The target is a peptidase inhibitor from Streptomyces: MARHRLTLAALGAALAVGSALSTGSGTAAAAPAGVQAAWDGCDVGDICVYTGANGTGSVCAWDGDDPDWTSGNIRCSWAESKNVVSIWNRGTGGAGTLRHVKFYKKANYQDYYGCAAQGFKGNTGPDAGSSLRSHKWVTSC

The starting binder is an antibody Fv, with its heavy and light chains each numbered sequentially: VH: QVQLVQSGAEVKKPGASVKVSCKASGYTFTYYVMHWVRQAPGQGLEWMGEISPENGGTNYNEKFKSRVTMTRDTSTSTVYMELSSLRSEDTAVYYCARNGPHGPTLLWGQGTTVTVSS VL: DIQMTQSPSSLSASVGDRVTITCRASQGIDDYLAWYQQKPGKAPKLLIYSAKKLQTGVPSRFSGSGSGTDFTFTISSLQPEDIATYYCQQQLSLPWTFGQGTKLEIK

Folding the sequences together gives this model.
Amino acid sequence: MARHRLTLAALGAALAVGSALSTGSGTAAAAPAGVQAAWDGCDVGDICVYTGANGTGSVCAWDGDDPDWTSGNIRCSWAESKNVVSIWNRGTGGAGTLRHVKFYKKANYQDYYGCAAQGFKGNTGPDAGSSLRSHKWVTSC
Amino acid sequence: QVQLVQSGAEVKKPGASVKVSCKASGYTFTYYVMHWVRQAPGQGLEWMGEISPENGGTNYNEKFKSRVTMTRDTSTSTVYMELSSLRSEDTAVYYCARNGPHGPTLLWGQGTTVTVSS
Amino acid sequence: DIQMTQSPSSLSASVGDRVTITCRASQGIDDYLAWYQQKPGKAPKLLIYSAKKLQTGVPSRFSGSGSGTDFTFTISSLQPEDIATYYCQQQLSLPWTFGQGTKLEIK
């Protein structure tokens, strides 16, 4: 795994202050093996995270909260070995519903990392991504 | 096994109110938005609104906003839809529906027939 | 509001026929579209979500296509148990809206 610092001009937002644009299709949860097309594997209504920029690499996807990506009903097979580099929030709820997603570096919603607003489709920042371990749907970032 | 079980049929007079219940089981009640959709006899499907069971927040179709109230009780995993000032055109089957486990697709209760007769 | 125009409103076909139903959105909805089957006296049943994805347990004769504003639902070889009314629905923005339905009958 190369740890290259990419200076991505203009995206501007780490997930901590992310903004959103959206489109795409989805996939089933749990540790999917490699994804070939950009933003593949993300169904409408899911929160999806990728190991590569711009929706490339391996994907994990959820339609609900996950207090620990490495255990439970849905396991993200690469969560312990690879960083999240891009994110797509395909949530469809209206204002005031659980439509945004907060991410955390530790299980059980500990060590807050940032929030993907509904519709966010983009990279986690100019640096290599972050190792994340839990997420929850929230009403506001 | 996800189940949405609704209250029984209702017969009401114009001007009255009706409150339909939808009890959820088989999943974590607070994780998923619940929707209400109605269908008048021989007609199509009409979305009435949604409720987040986590905090009780609602979004209503403007058509119904002045007459509809959606609530929930997390201790019984139940949502309610109340429609007031009933008219004969409110005669319909009322469905609750939850988003699917893989997206926003709706999984439906069995329906509750409400008849408003003048 | 996003209007969903479904076509035709009814159709009659024979067992084994290929059946096609279309749905048009009044503005772009990407792939935020579902197809439902409703049999008389029953709740609607999800067949297809994300415009093209077949719900688990749904026979492979059902399929969906399209993106943006124009969508197609297809039954590749009509079976007797497919008598139903079919609805498209958009879930991009509130209010969620449905097509008016297509009533499918067997000759």

Every structure and binding outcome here comes from prediction rather than measurement.

Heavy Glu50 hydrogen-bonds to the backbone of target Gly94, and both it and heavy Ser52 rest against target Thr97. Does mutating heavy Glu50 to Asp and heavy Ser52 to Met weaken the interaction? Yes, the predicted interaction is far weaker, and the starting design remains the parent sequence, the one that further mutations are made on.

The variant has no reliable pose to inspect. Asp may be too short to reach the backbone, or Met may fit poorly, but the two effects cannot be separated.

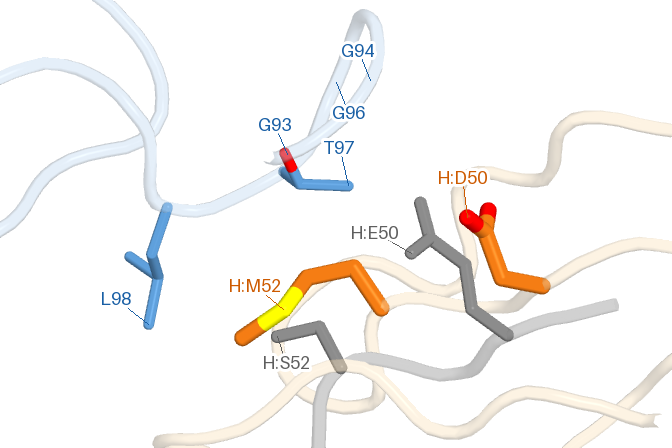
Heavy Glu50 to Asp and Ser52 to Met near target Gly94, Gly96 and Thr97, with old side chains in gray, new ones in orange and target residues in blue. The close-ups each come from a single predicted structure, whose polar contacts are dashed; some don't hold up in repeat predictions, and the text doesn't count them.

Heavy Asn99, in CDR-H3, makes no lasting contact with the target. Does heavy Asn99 to Ser impair binding? No, it improves predicted binding, and the variant becomes the parent sequence.

Ser makes no lasting contact either, but nearby heavy His102 gains a hydrogen bond to target Trp137. The benefit is probably indirect, with the smaller side chain letting the loop settle differently.

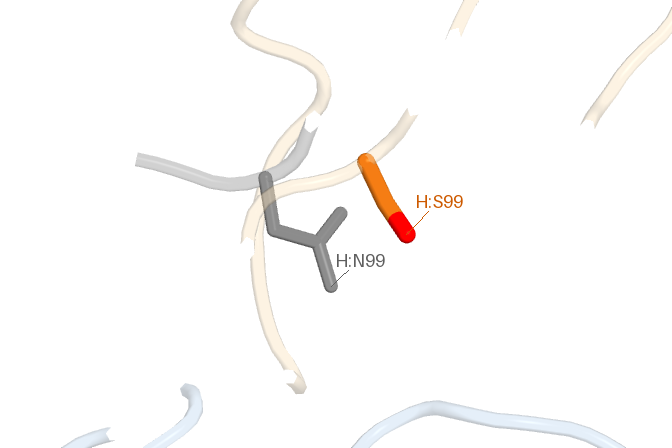
Heavy Asn99 to Ser, with no target residue near enough to show.

Heavy Tyr31 lies against target Asp65 and Leu98 and hydrogen-bonds to the Asp65 backbone. Light Ser50 touches target Val44 and bonds to its backbone. True or false: heavy Tyr31 to Phe with light Ser50 to Gly would favor binding? False; the pair is predicted to disfavor it strongly and is dropped.

No dependable pose emerges. Each mutation removes a hydroxyl, so lost hydrogen bonds are a plausible cause, though Gly could also loosen its loop.

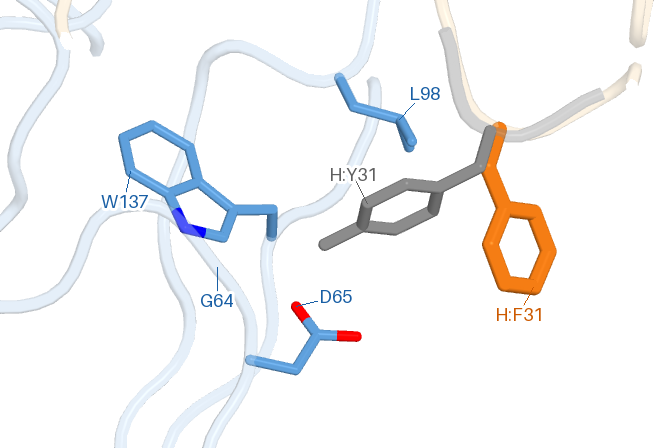
Heavy Tyr31 to Phe, overlaid on the parent's pose, with target Asp65, Leu98 and Trp137.

Light Lys53 forms a salt bridge with target Asp43, while light Gln91 only grazes target Val44 and Thr92. Does mutating light Lys53 to Arg and light Gln91 to Glu weaken the interaction? No, the modelled interaction is essentially unaffected, and the parent sequence stays.

Arg preserves the salt bridge, although it sits near the like charge of target Arg5, and Glu remains as peripheral as Gln. Elsewhere, light Leu94 gains contact with target Gly94, heavy Tyr31 leaves target Leu98, and light Tyr32 loses its hydrogen bond to target Arg90. Either positive side chain appears to serve at light position 53.

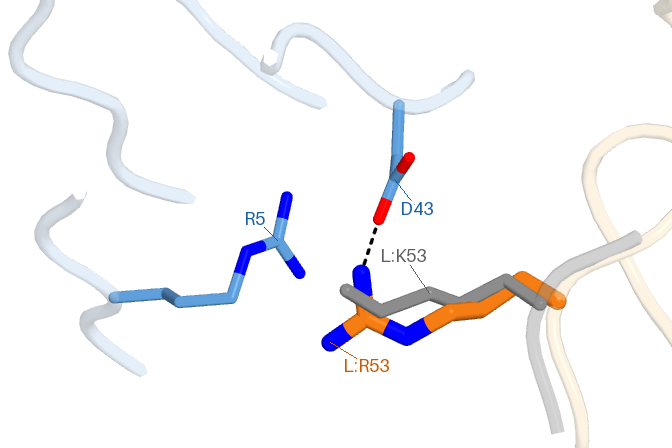
Light Lys53 to Arg beside target Arg5 and Asp43.

With light Lys53 still paired to target Asp43 in the parent sequence, does light Lys53 to Asp impair binding? Yes, predicted binding is severely impaired, so Lys stays.

This time a single mutation is responsible. The complex cannot be placed with confidence, but the likely reason is that an attraction to target Asp43 becomes a repulsion between two carboxylates. That also fits the tolerance for Arg.

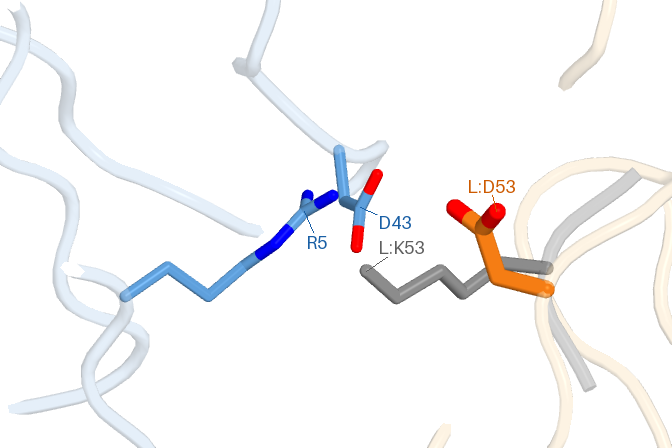
Light Lys53 to Asp beside target Arg5 and Asp43.

Heavy Asn59 sits against target Gly94 and hydrogen-bonds to the backbone of target Ala95, while heavy Tyr31 engages target Asp65 and Leu98. True or false: heavy Tyr31 to His with heavy Asn59 to Arg would favor binding? False; computed binding is far worse, and neither mutation is kept.

Without a trustworthy pose, the explanation is tentative. His cannot reach as far as Tyr, and the long, charged Arg may be a poor substitute for a compact amide lying against the target backbone.

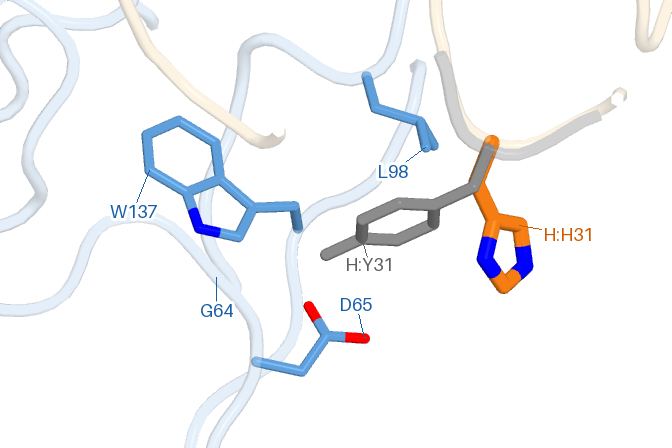
Heavy Tyr31 to His, overlaid on the parent's pose, with target Asp65, Leu98 and Trp137.

Heavy Gly57 has no stable target contact, and heavy Gly103 just brushes target Gly45 and Thr92. Does mutating heavy Gly57 to Ala and heavy Gly103 to Ser weaken the interaction? No, the predicted interaction tightens, and both mutations enter the parent sequence.

The new Ala meets target Gly96, while Ser still only brushes its neighbors. Heavy Pro104 gains contact with target Thr92. In exchange, heavy Tyr31 loses its bond to the target Asp65 backbone, and heavy Ser52 and Pro101 ease away from target Thr97 and Asp63, respectively. The added packing may help, as may stiffening two loops by replacing their glycines.

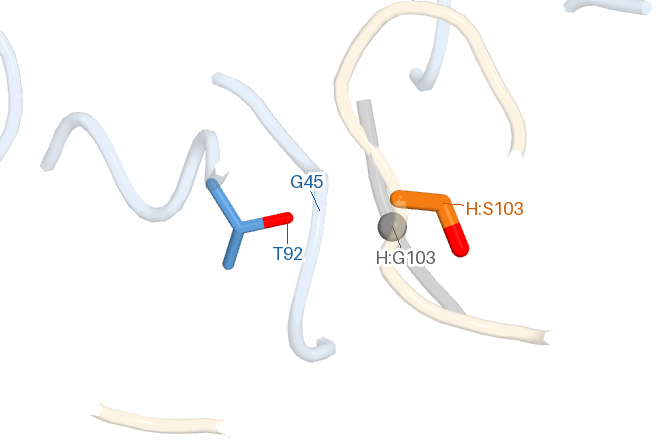
Heavy Gly103 to Ser near target Gly45 and Thr92.

Heavy His102 now hydrogen-bonds to target Thr92 through its own backbone, bonds to the backbone of target Leu98, and nestles against Leu98 and Trp137 of the target. Light Trp96 only skims target Thr92. Does heavy His102 to Phe with light Trp96 to Tyr impair binding? Yes, modelled binding is badly impaired, and the parent sequence is unchanged.

There is no convincing pose. Phe lacks the ring nitrogens that let His form hydrogen bonds, which makes it the natural suspect. However, light Trp96 could matter for supporting the loops even with little target contact.

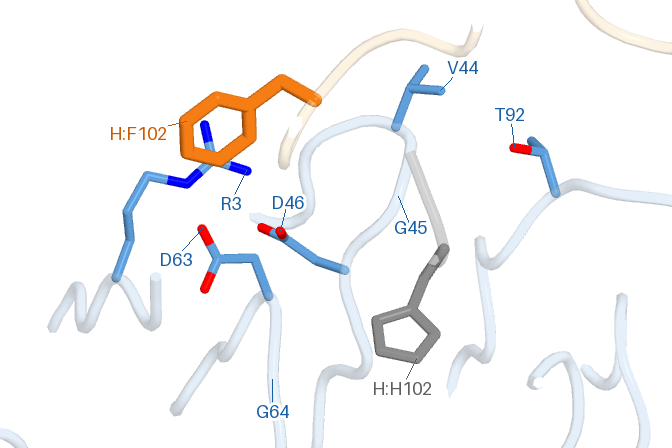
Heavy His102 to Phe, overlaid on the parent's pose, with target Gly45, Asp46, Asp63 and Thr92.

Heavy Ser52 is at the edge of contact with target Gly96 and Thr97, as is heavy Ser103 with target Gly45 and Thr92. True or false: heavy Ser52 to Tyr with heavy Ser103 to His would favor binding? True, according to the prediction, and this variant becomes the parent sequence.

Tyr lies across target Thr97 and Leu98. His hydrogen-bonds to the backbones of target Val44 and Gly45 and presses against target Gly45 and Asp63. Next door, heavy His102 trades its bond to the target Leu98 backbone for bonds to the target Gly45 and Asp63 backbones, and heavy Pro101 meets target Leu98. Both larger side chains seem to fill space that Ser leaves empty, though neither can be credited alone.

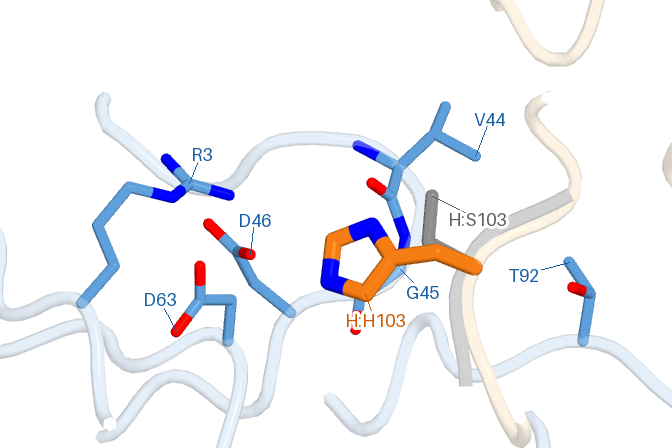
Heavy Ser103 to His among target Val44, Gly45, Asp46 and Asp63.

Heavy Tyr52 and heavy Pro101 both touch target Leu98, and the Tyr also covers target Thr97. Does mutating heavy Tyr52 to Ser and heavy Pro101 to Asn weaken the interaction? Yes, it greatly weakens the predicted interaction, and the variant is set aside.

Ser retains only target Thr97, while Asn keeps target Leu98 and adds a bond between its backbone and that of target Gly93. Light Tyr49 and Ser50 gain contacts too. But heavy His102 and His103 lose their bonds to target Gly45 and Val44, respectively, and light Lys53 no longer fits snugly against target Asp43. Removing the rigid Pro may unsettle the histidines, and losing the Tyr ring may add to the cost.

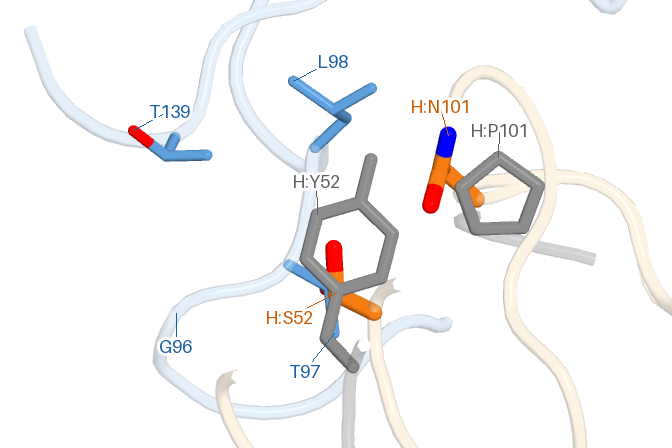
Heavy Pro101 to Asn and Tyr52 to Ser near target Gly96, Thr97 and Leu98.

Light Tyr32 contacts target Val44, Arg90 and Thr92, with a hydrogen bond to the Arg. Does light Tyr32 to Ser impair binding? No; predicted binding is left about intact, though with no clear gain the parent sequence keeps Tyr.

Ser still hydrogen-bonds to target Arg90. Light Ser50 loses its packing against target Val44, but light Asp30 gains contact with target Trp88 and a salt bridge to target Lys121. These additions may offset the missing ring.

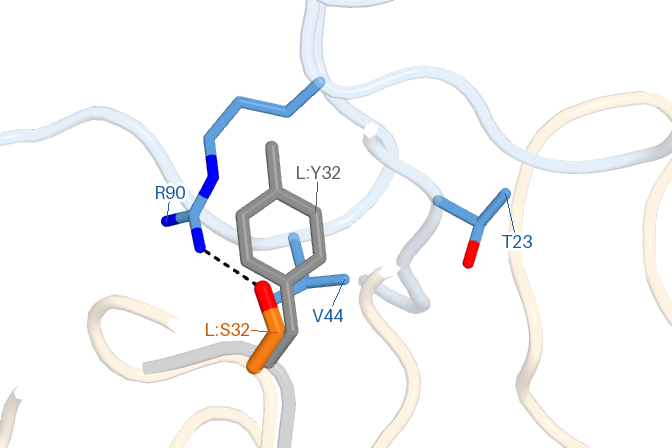
Light Tyr32 to Ser, with the parent overlaid on the variant's pose, near target Thr23, Val44 and Arg90.

Heavy Pro101 leans on target Leu98, and heavy Pro104 on target Val44 and Thr92. True or false: heavy Pro101 to Gln with heavy Pro104 to Tyr would favor binding? False; binding is expected to be far weaker, and both prolines stay.

The variant yields no reliable pose. These prolines flank the two histidines of CDR-H3, so replacing them with larger, more flexible residues may disturb the shape that presents those rings to the target.

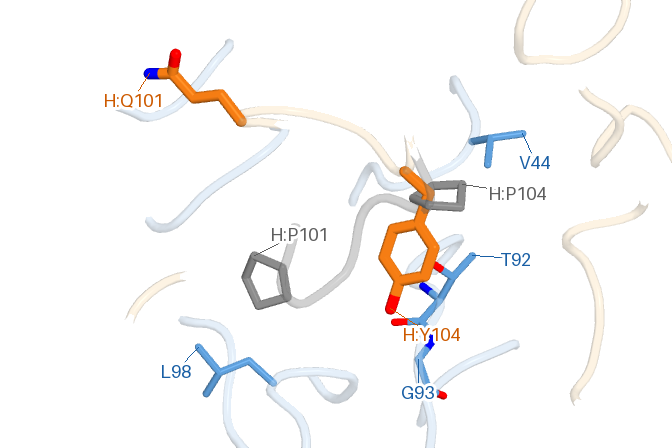
Heavy Pro101 to Gln and Pro104 to Tyr, overlaid on the parent's pose, with target Val44, Thr92, Gly93 and Leu98.

Heavy Tyr52 covers target Thr97 and Leu98, while heavy Asn59 touches target Gly94 and bonds to the target Ala95 backbone. Does mutating heavy Tyr52 to Phe and heavy Asn59 to Ile weaken the interaction? Yes, the computed interaction is weaker, and the parent sequence stands.

Phe keeps the same contacts as Tyr. Ile rests on target Gly94 and Ala95, but its side chain cannot hydrogen-bond. That missing bond is the likelier cause, although a role for the Tyr hydroxyl is not excluded.

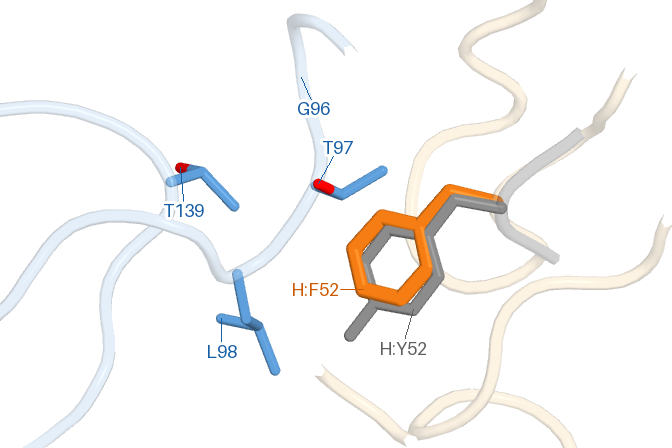
Heavy Tyr52 to Phe near target Gly96, Thr97 and Leu98.

Heavy Glu50 bonds to the target Gly94 backbone, and light Tyr32 engages target Val44, Arg90 and Thr92. Does heavy Glu50 to Thr with light Tyr32 to Glu impair binding? Yes, predicted binding falls sharply, and neither mutation is adopted.

No pose is firm enough to interpret. Since Ser is tolerated at light position 32, losing that ring is unlikely to be the whole story. Thr may fall short of target Gly94, or the new Glu may be unwelcome beside light Asp30 and Asp31, despite the nearby target Arg90.

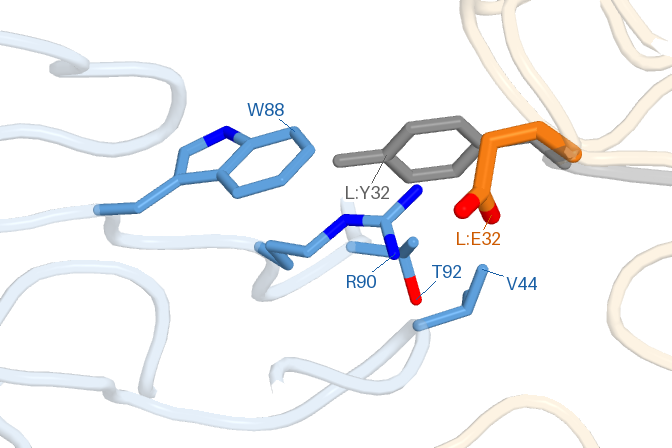
Light Tyr32 to Glu, overlaid on the parent's pose, with target Val44, Trp88, Arg90 and Thr92.

The best design overall carries heavy Ser52 to Tyr, Gly57 to Ala, Asn99 to Ser and Gly103 to His, with the light chain unchanged. It has a confidently modelled interface and is predicted to bind far better than the start.

Its sequence is: VH: QVQLVQSGAEVKKPGASVKVSCKASGYTFTYYVMHWVRQAPGQGLEWMGEIYPENGATNYNEKFKSRVTMTRDTSTSTVYMELSSLRSEDTAVYYCARSGPHHPTLLWGQGTTVTVSS VL: DIQMTQSPSSLSASVGDRVTITCRASQGIDDYLAWYQQKPGKAPKLLIYSAKKLQTGVPSRFSGSGSGTDFTFTISSLQPEDIATYYCQQQLSLPWTFGQGTKLEIK

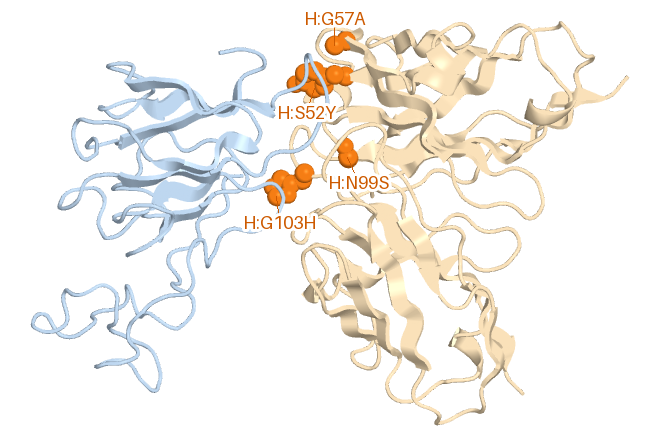
The final complex, with the target in pale blue, the binder in pale orange and side chains that differ from the start as orange spheres.

Against this target, the predictions favor a binder that hydrogen-bonds to exposed loop backbone. At the center, heavy His102 and His103 together reach target Val44, Gly45, Asp63 and Thr92, framed by heavy Pro101 and Pro104 and helped by a small Ser at heavy position 99. Along the target loop from Gly94 to Leu98, the favored arrangement combines polar heavy Glu50, Asn55 and Asn59 with an aromatic ring at heavy position 52 and Ala at heavy position 57. Heavy Tyr31 adds packing against target Leu98.

On the light chain, the predictions favor Lys or Arg at position 53, facing target Asp43. Target Arg90 pairs with light Asp31 and with a hydroxyl at light position 32, from either Tyr or Ser.

The clearest thing to avoid is a negative charge at light position 53. Shortening heavy Glu50, or replacing heavy Tyr31, Asn59, His102 or the flanking prolines, also looks risky, though the evidence there comes only from paired mutations.